The surface this nanobody covers on the bleomycin resistance protein from Rhodobacterales is a stretch of strands and their neighboring loops, rich in aromatic rings and histidines, with several acidic side chains among them.

The target sequence: MAPISFLETAPIFRSYDEAKARDFYIDWLGFEVSFEHRFAPELPLYMGVQRAGFVLHLSEHHGDATPGSTAFVRMTGIEDFHDEILARPNRNNRPGLDRMPWGLQVEVTDPFGNRIRFCE

The starting nanobody: QVQLQESGGGLVQAGGSLRLSCTTSGFVSFILYSSWFRQAPGEEREFVGAIMALSGRTDYADSVKGRFTISRDNAKNTFYLQMNSLKTEDTAVYYCARAIVRGVVKLEEVWGQGTQVTVSS

The two are predicted to dock like this:
């Protein structure tokens, strides 16, 4: 019997607005766009974003995802990451660097209610 | 290599119906969308409609809403455009297309070669 193997993972988060998604994920969090697709300008966007091995898909399509999802992400370099994002302007996010029983944590909330808990 | 092939085009009288098929060959792992476009002579290519791979929801251009329906048969790796109440304005070359994500970070858009639909008055 062949062993079960999971190859690649991309959570899908609900997005409602391209400009707000880019402002949060690209301009503030420093993610890069992997791909983006619309069939026409007025139709919903599906966008892939990534940074340092963390991959997300952001979908404006109804039914692809439910808003308010949360991802927990183990990482290294969280103090530098926290310094980096605080150095960039974002009026809606001023996250702390909090010591939790399981490590140092930075929690961010996107414009659509999705959360990411970065933890070292 | 993924390839798309349209079929079912032809000549039909106004008020009639026609069904187009788009069959995919080659290995396909993750499809985002399957869609139909059309292009009349001297005009730009126009979106007709699409079906979402995950949800099965459909979306249509206003000019065809209520007259055209997209469906699929995943077992045959085929999707369809049912065209009812055809008008002379629907005369065009119709193209199918699919948006495919390879791995989790690369998008590829694949197009068919087109099939002619002619609606006579």
């Amino acid at each position: 019997m062949a062993p079960i193997s999971f190859l690649e993972t991309a959570p899908i988060f609900r997005s409602y607005d391209e400009a707000k998604a880019r402002d949060f994920y690209i301009d503030w969090l420093g993610f890069e766009v992997s791909f983006e697709h619309r069939f026409a300008p007025e139709l919903p966007l599906y966008m892939g974003v990534q940074r340092a091995g963390f991959v997300l898909h952001l979908s404006e399509h109804h039914g692809d995802a439910t808003p308010g999802s949360t991802a927990f992400v183990r990482m290294t370099g969280i103090e530098d990451f926290h310094d980096e994002i605080l150095a960039r302007p974002n009026r809606n996010n001023r996250p702390g660097l909090d010591r939790m029983p399981w490590g140092l944590q930075v929690e961010v909330t996107d414009p659509f209610g999705n959360r990411i808990r970065f933890c070292e | 290599q993924v390839q798309l092939q349209e079929s079912g085009g032809g000549l039909v009288q106004a008020g009639g119906s026609l069904r187009l098929s788009c069959t995919t060959s080659g290995f396909v792992s993750f499809i985002l969308y399957s869609s139909w476009f059309r292009q009349a002579p001297g005009e730009e290519r126009e979106f007709v409609g699409a079906i979402m791979a995950l949800s099965g929801r459909t979306d249509y251009a206003d000019s065809v809403k209520g007259r055209f329906t997209i469906s699929r048969d995943n077992a045959k790796n085929t999707f369809y455009l049912q065209m009812n109440s055809l008008k002379t304005e629907d005369t065009a070359v119709y193209y199918c297309a699919r948006a495919i994500v390879r791995g989790v970070v690369k998008l590829e858009e694949v197009w068919g070669q087109g099939t002619q639909v002619t609606v006579s008055s």

Nothing here has been assayed: all structures and effects on binding are a model's predictions. Residues are numbered sequentially along each chain, not by an antibody scheme. Each step makes its replacements in the template, the best design so far, and only an improvement is carried forward.

We begin in the binder's CDR1, where Ser35 rests against target Phe39. Does S35Y leave the nanobody binding better or worse than the template?

Prediction: Neither; binding looks about equal. The tyrosine also meets Phe39, and binder Tyr33 picks up target Tyr46, but the added ring brings no evident advantage.

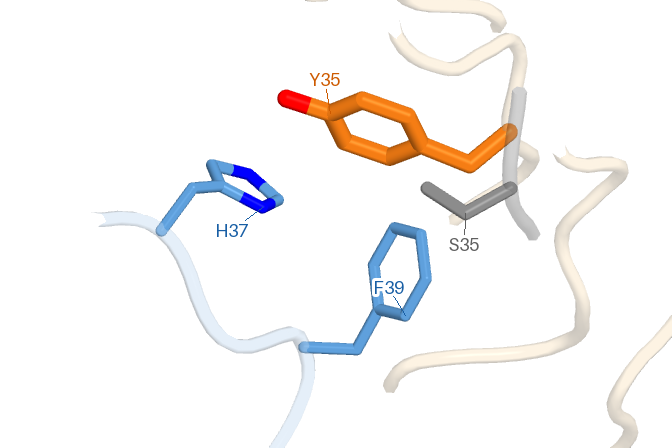
S35Y beside target His37 and Phe39, with the old side chain in gray, the new one in orange and target residues in blue. Each close-up shows one of several predicted models, with close polar atoms joined by dashes; the text goes by what most predictions agree on, which may be fewer bonds.

Lys106, in the binder's CDR3, only grazes target Phe35. Does the K106M variant hold on more tightly?

Prediction: Seemingly not; its grip stays similar. Methionine is just as peripheral, which suggests that the positive charge here matters little.

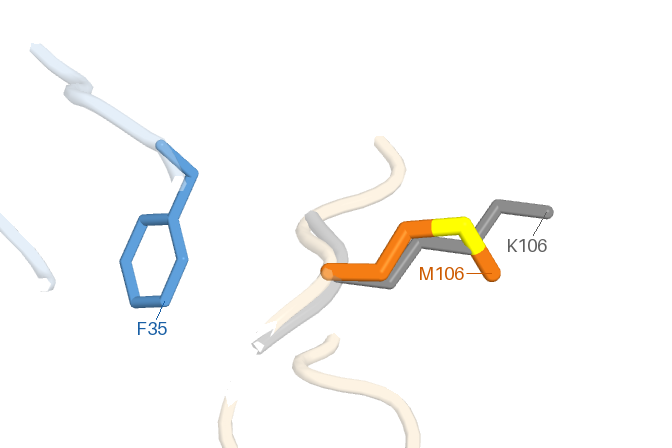
K106M beside target Phe35.

In CDR1, Phe30 brushes target Tyr46 and His57, while Leu32 lies against that same tyrosine. Would you call F30I with L32H a gain or a loss for binding?

Prediction: Seemingly neither; a wash. Ile30 has no lasting contact with the target, and His32 takes over the contact with Tyr46. The phenylalanine's light touch appears dispensable.

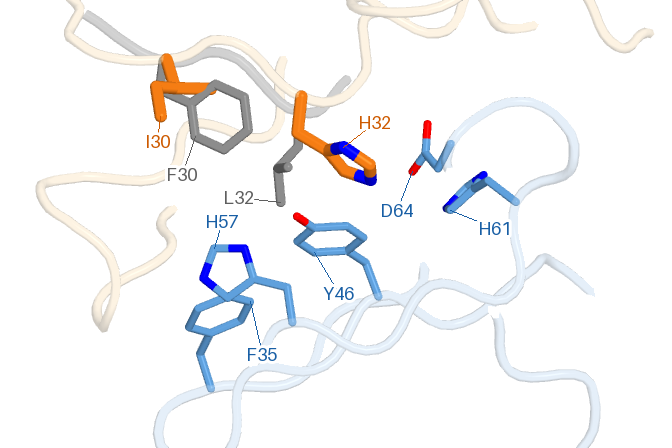
L32H and F30I, with target Phe35, Tyr46, His57, His61 and Asp64.

Binder Ser35 meets target Phe39, and Met52 in CDR2 leans on target His61. Judge S35L with M52D: does binding drop?

Prediction: Yes, it drops. The nanobody cannot be placed on the target with confidence, so there are no contacts to explain the loss or to assign it to either replacement.

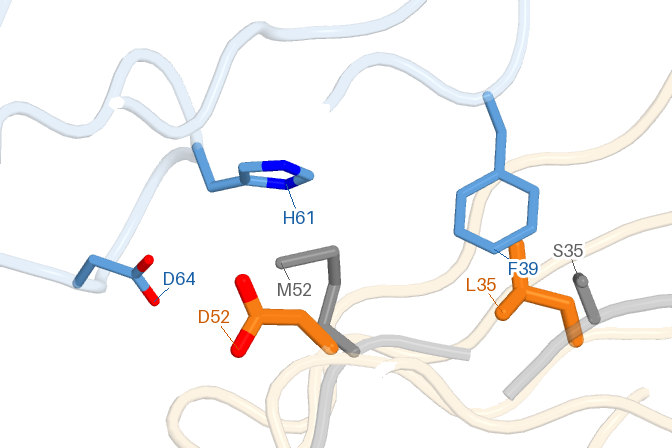
M52D and S35L, with target Phe39, His61 and Asp64.

The binder's own Ser34, in CDR1, makes no consistent contact with the target. Is binding better or worse with S34M?

Prediction: Neither; it looks much the same. Methionine does not engage the target either, so the interface probably changes little. The starting design remains the template.

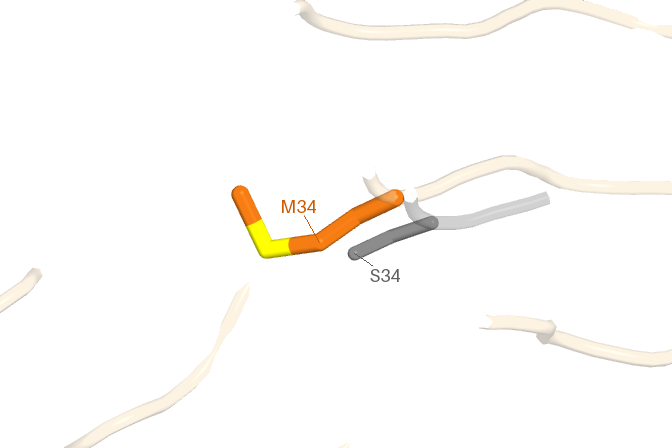
S34M, with no target residue near enough to be drawn.

Gly103 in CDR3 sits just within reach of target Glu8. Does G103S give a tighter hold?

Prediction: Seemingly yes. Serine still only skims Glu8, and binder Val101 loses its contact with target Phe35, so the contacts do not explain the gain. Serine allows fewer backbone conformations than glycine and may steady the loop. G103S enters the template.

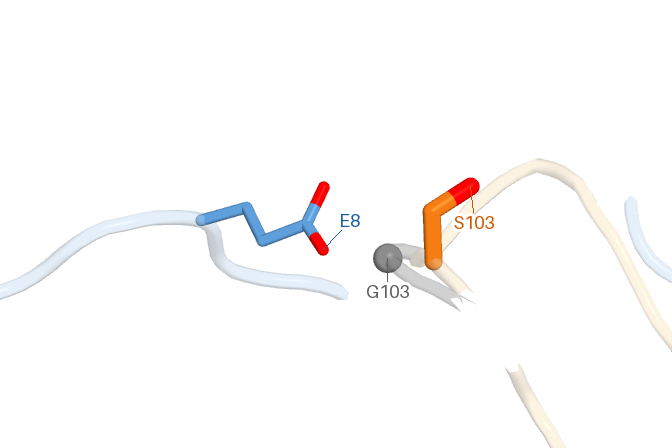
G103S beside target Glu8.

Also in CDR3, Val101 now lightly touches target His57, and Val105 sits on target Ser34 and Val55. In your view, is V101L with V105Y a gain or a loss?

Prediction: Seemingly a gain. Leu101 settles against target Phe35 and His57, while Tyr105 keeps the valine's partners and adds target Gln50. Binder Ala99 gives up target His37. The larger side chains plausibly cover the strands more fully, though this step cannot divide the credit. Both join the template.

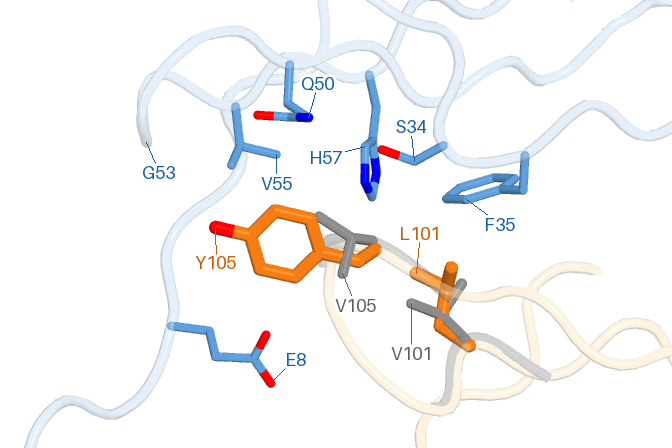
V105Y and V101L, with target Ser34, Phe35, Gln50, Val55 and His57.

Binder Ser103 grazes target Glu8, and Tyr105 covers target Ser34, Gln50 and Val55. Consider S103R with Y105F: does binding drop?

Prediction: Yes, it drops sharply. Arg103 forms a salt bridge with Glu8, but Phe105 makes only glancing contacts with target Glu8, Ser34 and Phe35. Target Phe39 gains binder Phe47 while losing binder Ala97 and Glu109. The new charge pair apparently cannot make up for a poorer fit, for which either replacement could be responsible.

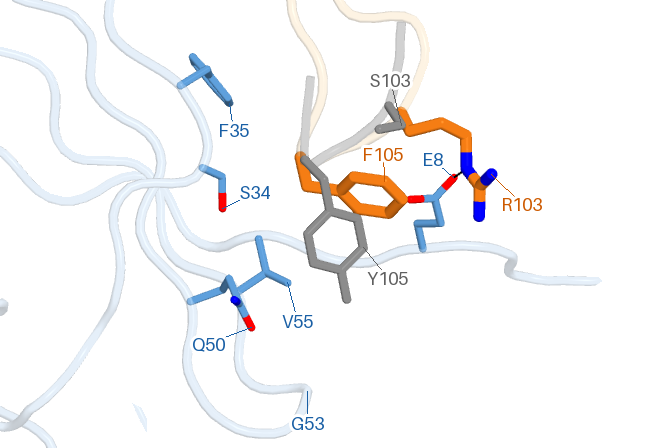
Y105F and S103R, with target Glu8, Ser34, Phe35, Gln50 and Val55.

In the template, Tyr33 of CDR1 hydrogen-bonds to target His37 and lies against it, Phe39 and His61. Binder Leu101 meets target Phe35 and His57. Does Y33W with L101R leave binding better or worse?

Prediction: Far worse. Trp33 preserves the tyrosine's contacts, whereas Arg101 keeps His57 and loses Phe35. A charged group may be poorly suited to the leucine's nonpolar seat, though the bulk of tryptophan could also contribute.

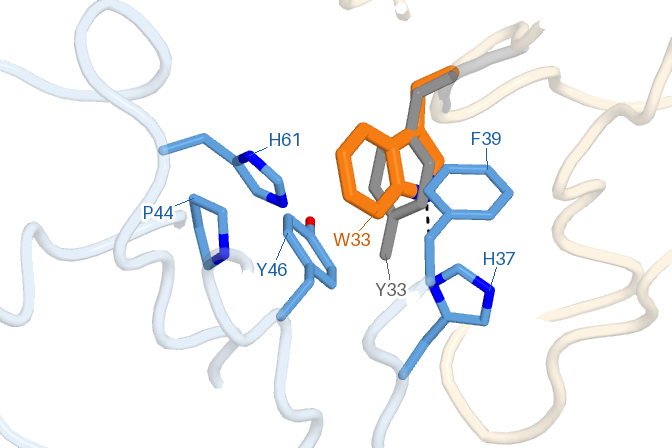
Y33W, with target His37, Phe39, Tyr46 and His61.

Take binder Tyr33 again, set among target His37, Phe39 and His61, along with Lys106 at the fringe of target Phe35. Does the variant with Y33E and K106V hold on more tightly?

Prediction: Seemingly yes. Glu33 keeps the hydrogen bond to His37 and the contact with Phe39 but lets go of His61, and Val106 stays marginal. Binder Ala99 regains target His37, and framework Trp111 reaches target Phe39. A slimmer hydrogen-bond acceptor at 33 may let its neighbors close in, although neither replacement is tested alone. Both enter the template.

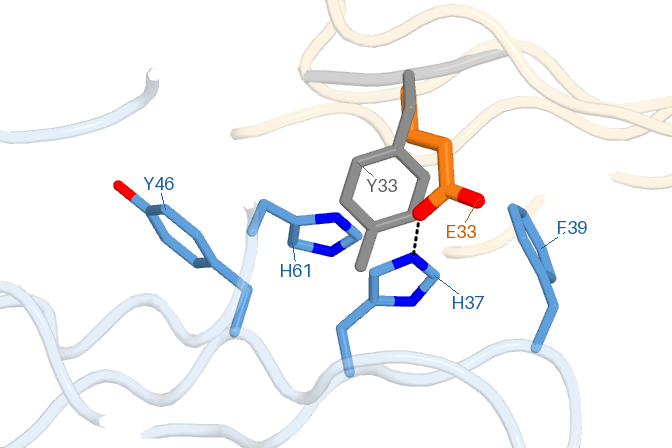
Y33E, with target His37, Phe39, Tyr46 and His61.

Binder Glu33 now bonds to target His37 and touches Phe39, while Tyr105 rests on target Gln50 and Val55. Would you count E33D with Y105I as a gain or a loss?

Prediction: Seemingly neither. Asp33 retains the hydrogen bond and nestles against both rings, and Ile105 covers target Ser34, Gln50 and Val55. Target Phe39 trades binder Ala97, Ala99 and Glu109 for Phe47, Ala50 and Met52. Each new side chain seems able to do its predecessor's job, and the template stands.

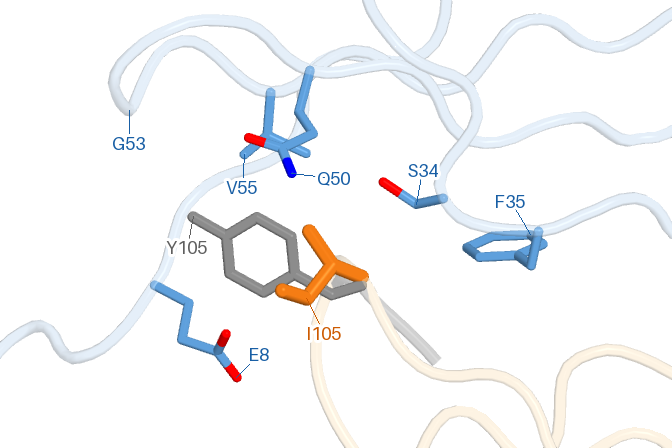
Y105I, with target Ser34, Gln50 and Val55.

Binder Leu101 spans target Phe35 and His57. Judge L101V, which restores the starting residue: does binding drop?

Prediction: Yes, it drops. Valine misses Phe35 and scarcely reaches His57. Elsewhere, binder Phe47 gains target Ala40, and binder Ser55 loses target Gly63. This single replacement isolates the value of leucine, whose extra carbon probably lets it reach both rings.

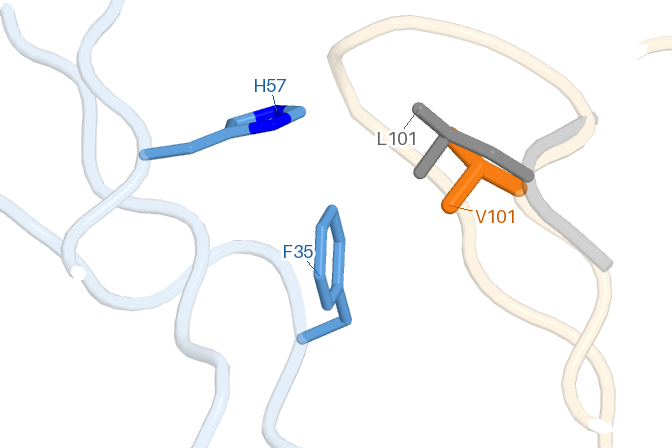
L101V, with target Phe35 and His57.

Next to binder Ser103, which skims target Glu8, Val104 makes backbone hydrogen bonds to target Glu8 and His57 and fits against Glu8, Ala10 and Val55. Is binding better or worse with S103H and V104H?

Prediction: Far worse. His103 hydrogen-bonds to Glu8. His104 touches Glu8 and His57, but keeps only the backbone bond to His57 and leaves Ala10 and Val55. Binder Leu101 comes off target His57, and Tyr105 off target Gln50 and Val55. Two rings may be more than this closely fitted stretch can accommodate.

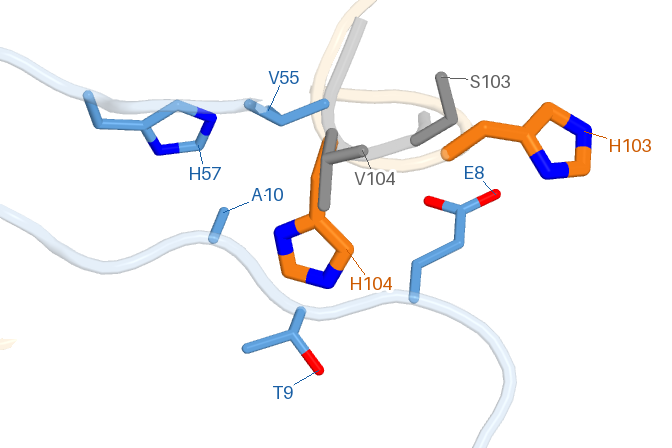
V104H and S103H, with target Glu8, Thr9, Ala10, Val55 and His57.

Now take binder Ser103 alone, with its faint contact to target Glu8. Does S103L tighten the hold?

Prediction: Seemingly not; the grip loosens greatly. Leucine presses on Glu8, but binder Tyr105 loses target Gln50 and Val55. The variants with arginine and histidine at 103 lose those same contacts, which suggests that bulk here displaces the neighboring part of CDR3. A residue can hardly touch the target and still have little room to grow.

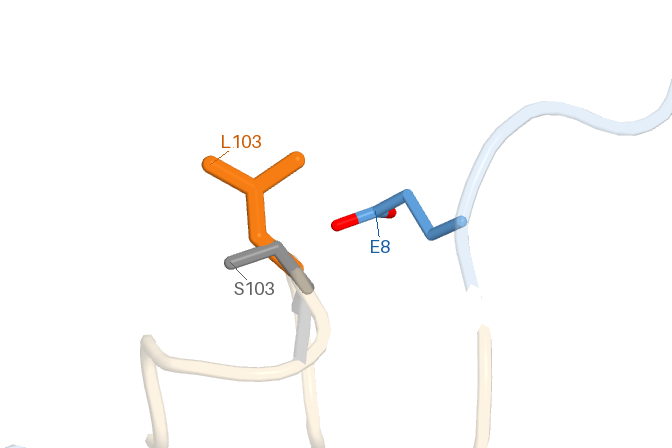
S103L beside target Glu8.

Binder Leu101 lies on target Phe35 and His57, and binder Tyr105 on target Gln50 and Val55. Is L101V with Y105E a gain or a loss, would you say?

Prediction: Seemingly a loss. Val101 again only brushes His57, and Glu105 meets target Ser34 in place of Gln50 and Val55. A carboxylate is an unlikely partner for valine, but L101V is unfavorable by itself, so the glutamate's share is uncertain.

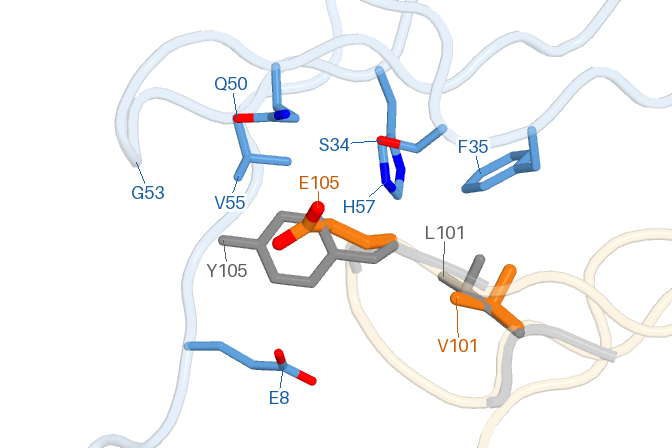
Y105E and L101V, with target Ser34, Phe35, Gln50, Val55 and His57.

Binder Glu33 bonds to target His37 and touches Phe39, and Ser55 in CDR2 lies against target Gly63. Weigh E33R with S55N: does binding drop?

Prediction: Yes, it drops steeply. Arg33 still touches Phe39, hydrogen-bonds to target His61 and forms a salt bridge with target Asp64, while Asn55 bonds to the backbone of Gly63. Yet position 33 loses its bond to His37, and binder Trp111 leaves Phe39. These losses may outweigh the new polar contacts, which must compete with water, though the two replacements cannot be separated.

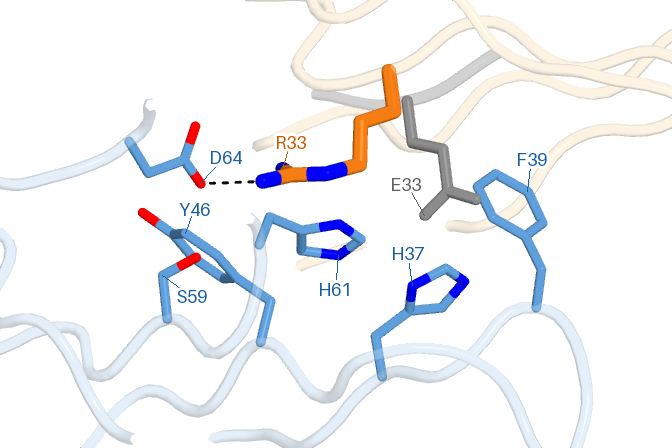
E33R, with target His37, Phe39, His61 and Asp64.

Met52 in CDR2 leans on target His61, and Leu107 in CDR3 bridges target Phe35 and His37. Does M52Q with L107N leave binding better or worse?

Prediction: Worse. Gln52 stays on His61 and adds a hydrogen bond to it, while Asn107 keeps Phe35 but loses His37. Both exchange a nonpolar side chain for an amide, and the added bond probably does not repay the lost hydrophobic contact.

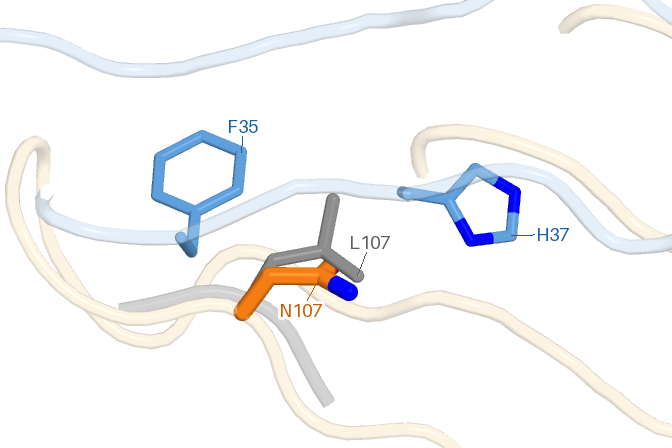
L107N, with target Phe35 and His37.

Leu32 in CDR1 rests on target Tyr46, and Ala97, at the base of CDR3, on target Phe39. Does the variant with L32Q and A97I hold on more tightly?

Prediction: Seemingly not; its grip loosens. Both new residues keep those partners, but binder Ala99 and Trp111 lose Phe39. Isoleucine may crowd them away, or glutamine may suit the tyrosine ring less well.

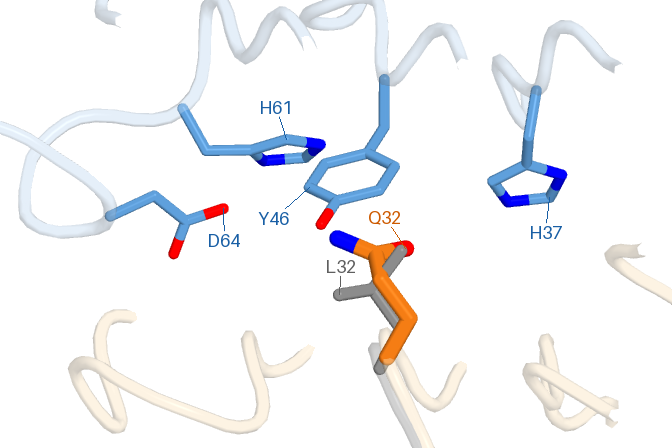
L32Q, with target His37, Tyr46, His61 and Asp64.

The best design overall is the template carrying Y33E, V101L, G103S, V105Y and K106V. It is predicted to bind far better than the start, and its interface is modelled with confidence.

Its sequence: QVQLQESGGGLVQAGGSLRLSCTTSGFVSFILESSWFRQAPGEEREFVGAIMALSGRTDYADSVKGRFTISRDNAKNTFYLQMNSLKTEDTAVYYCARAILRSVYVLEEVWGQGTQVTVSS

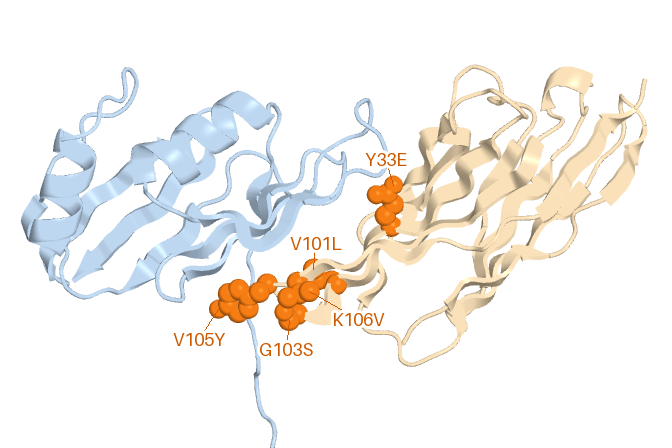
The whole final complex, with the target in pale blue, the binder in pale orange and the side chains that differ from the start as orange spheres.

What, then, does this target want from a binder? Along its strands, the predictions favor a close-fitting, largely nonpolar CDR3. Binder Leu101 reaches target Phe35 and His57, Leu107 lies across target Phe35 and His37, and Val104 combines a compact side chain with backbone bonds to target Glu8 and His57. Tyrosine at binder position 105, or apparently isoleucine, covers target Gln50 and Val55. Single replacements give the firmest support to leucine at 101 and a small serine at 103.

Around target His37 and Phe39, the favored designs have an acidic residue at binder position 33 that hydrogen-bonds to the histidine, as binder Glu109 also does. In the best of them, small Ala97 and Ala99 and the framework rings of Phe37 and Trp111 gather around the target's phenylalanine, while binder Leu32 and Met52 offer nonpolar surfaces to target Tyr46 and His61.

The predictions disfavor bulk at binder position 103 and a shortening to valine at 101. With less certainty, because these replacements come in pairs, they also disfavor arginine at 33 or 101, larger residues at 97 or 104, and polar ones at 52 or 107. Above all, they favor preserving the fit across the strands and around target Phe39 over gaining a salt bridge or hydrogen bond at its expense.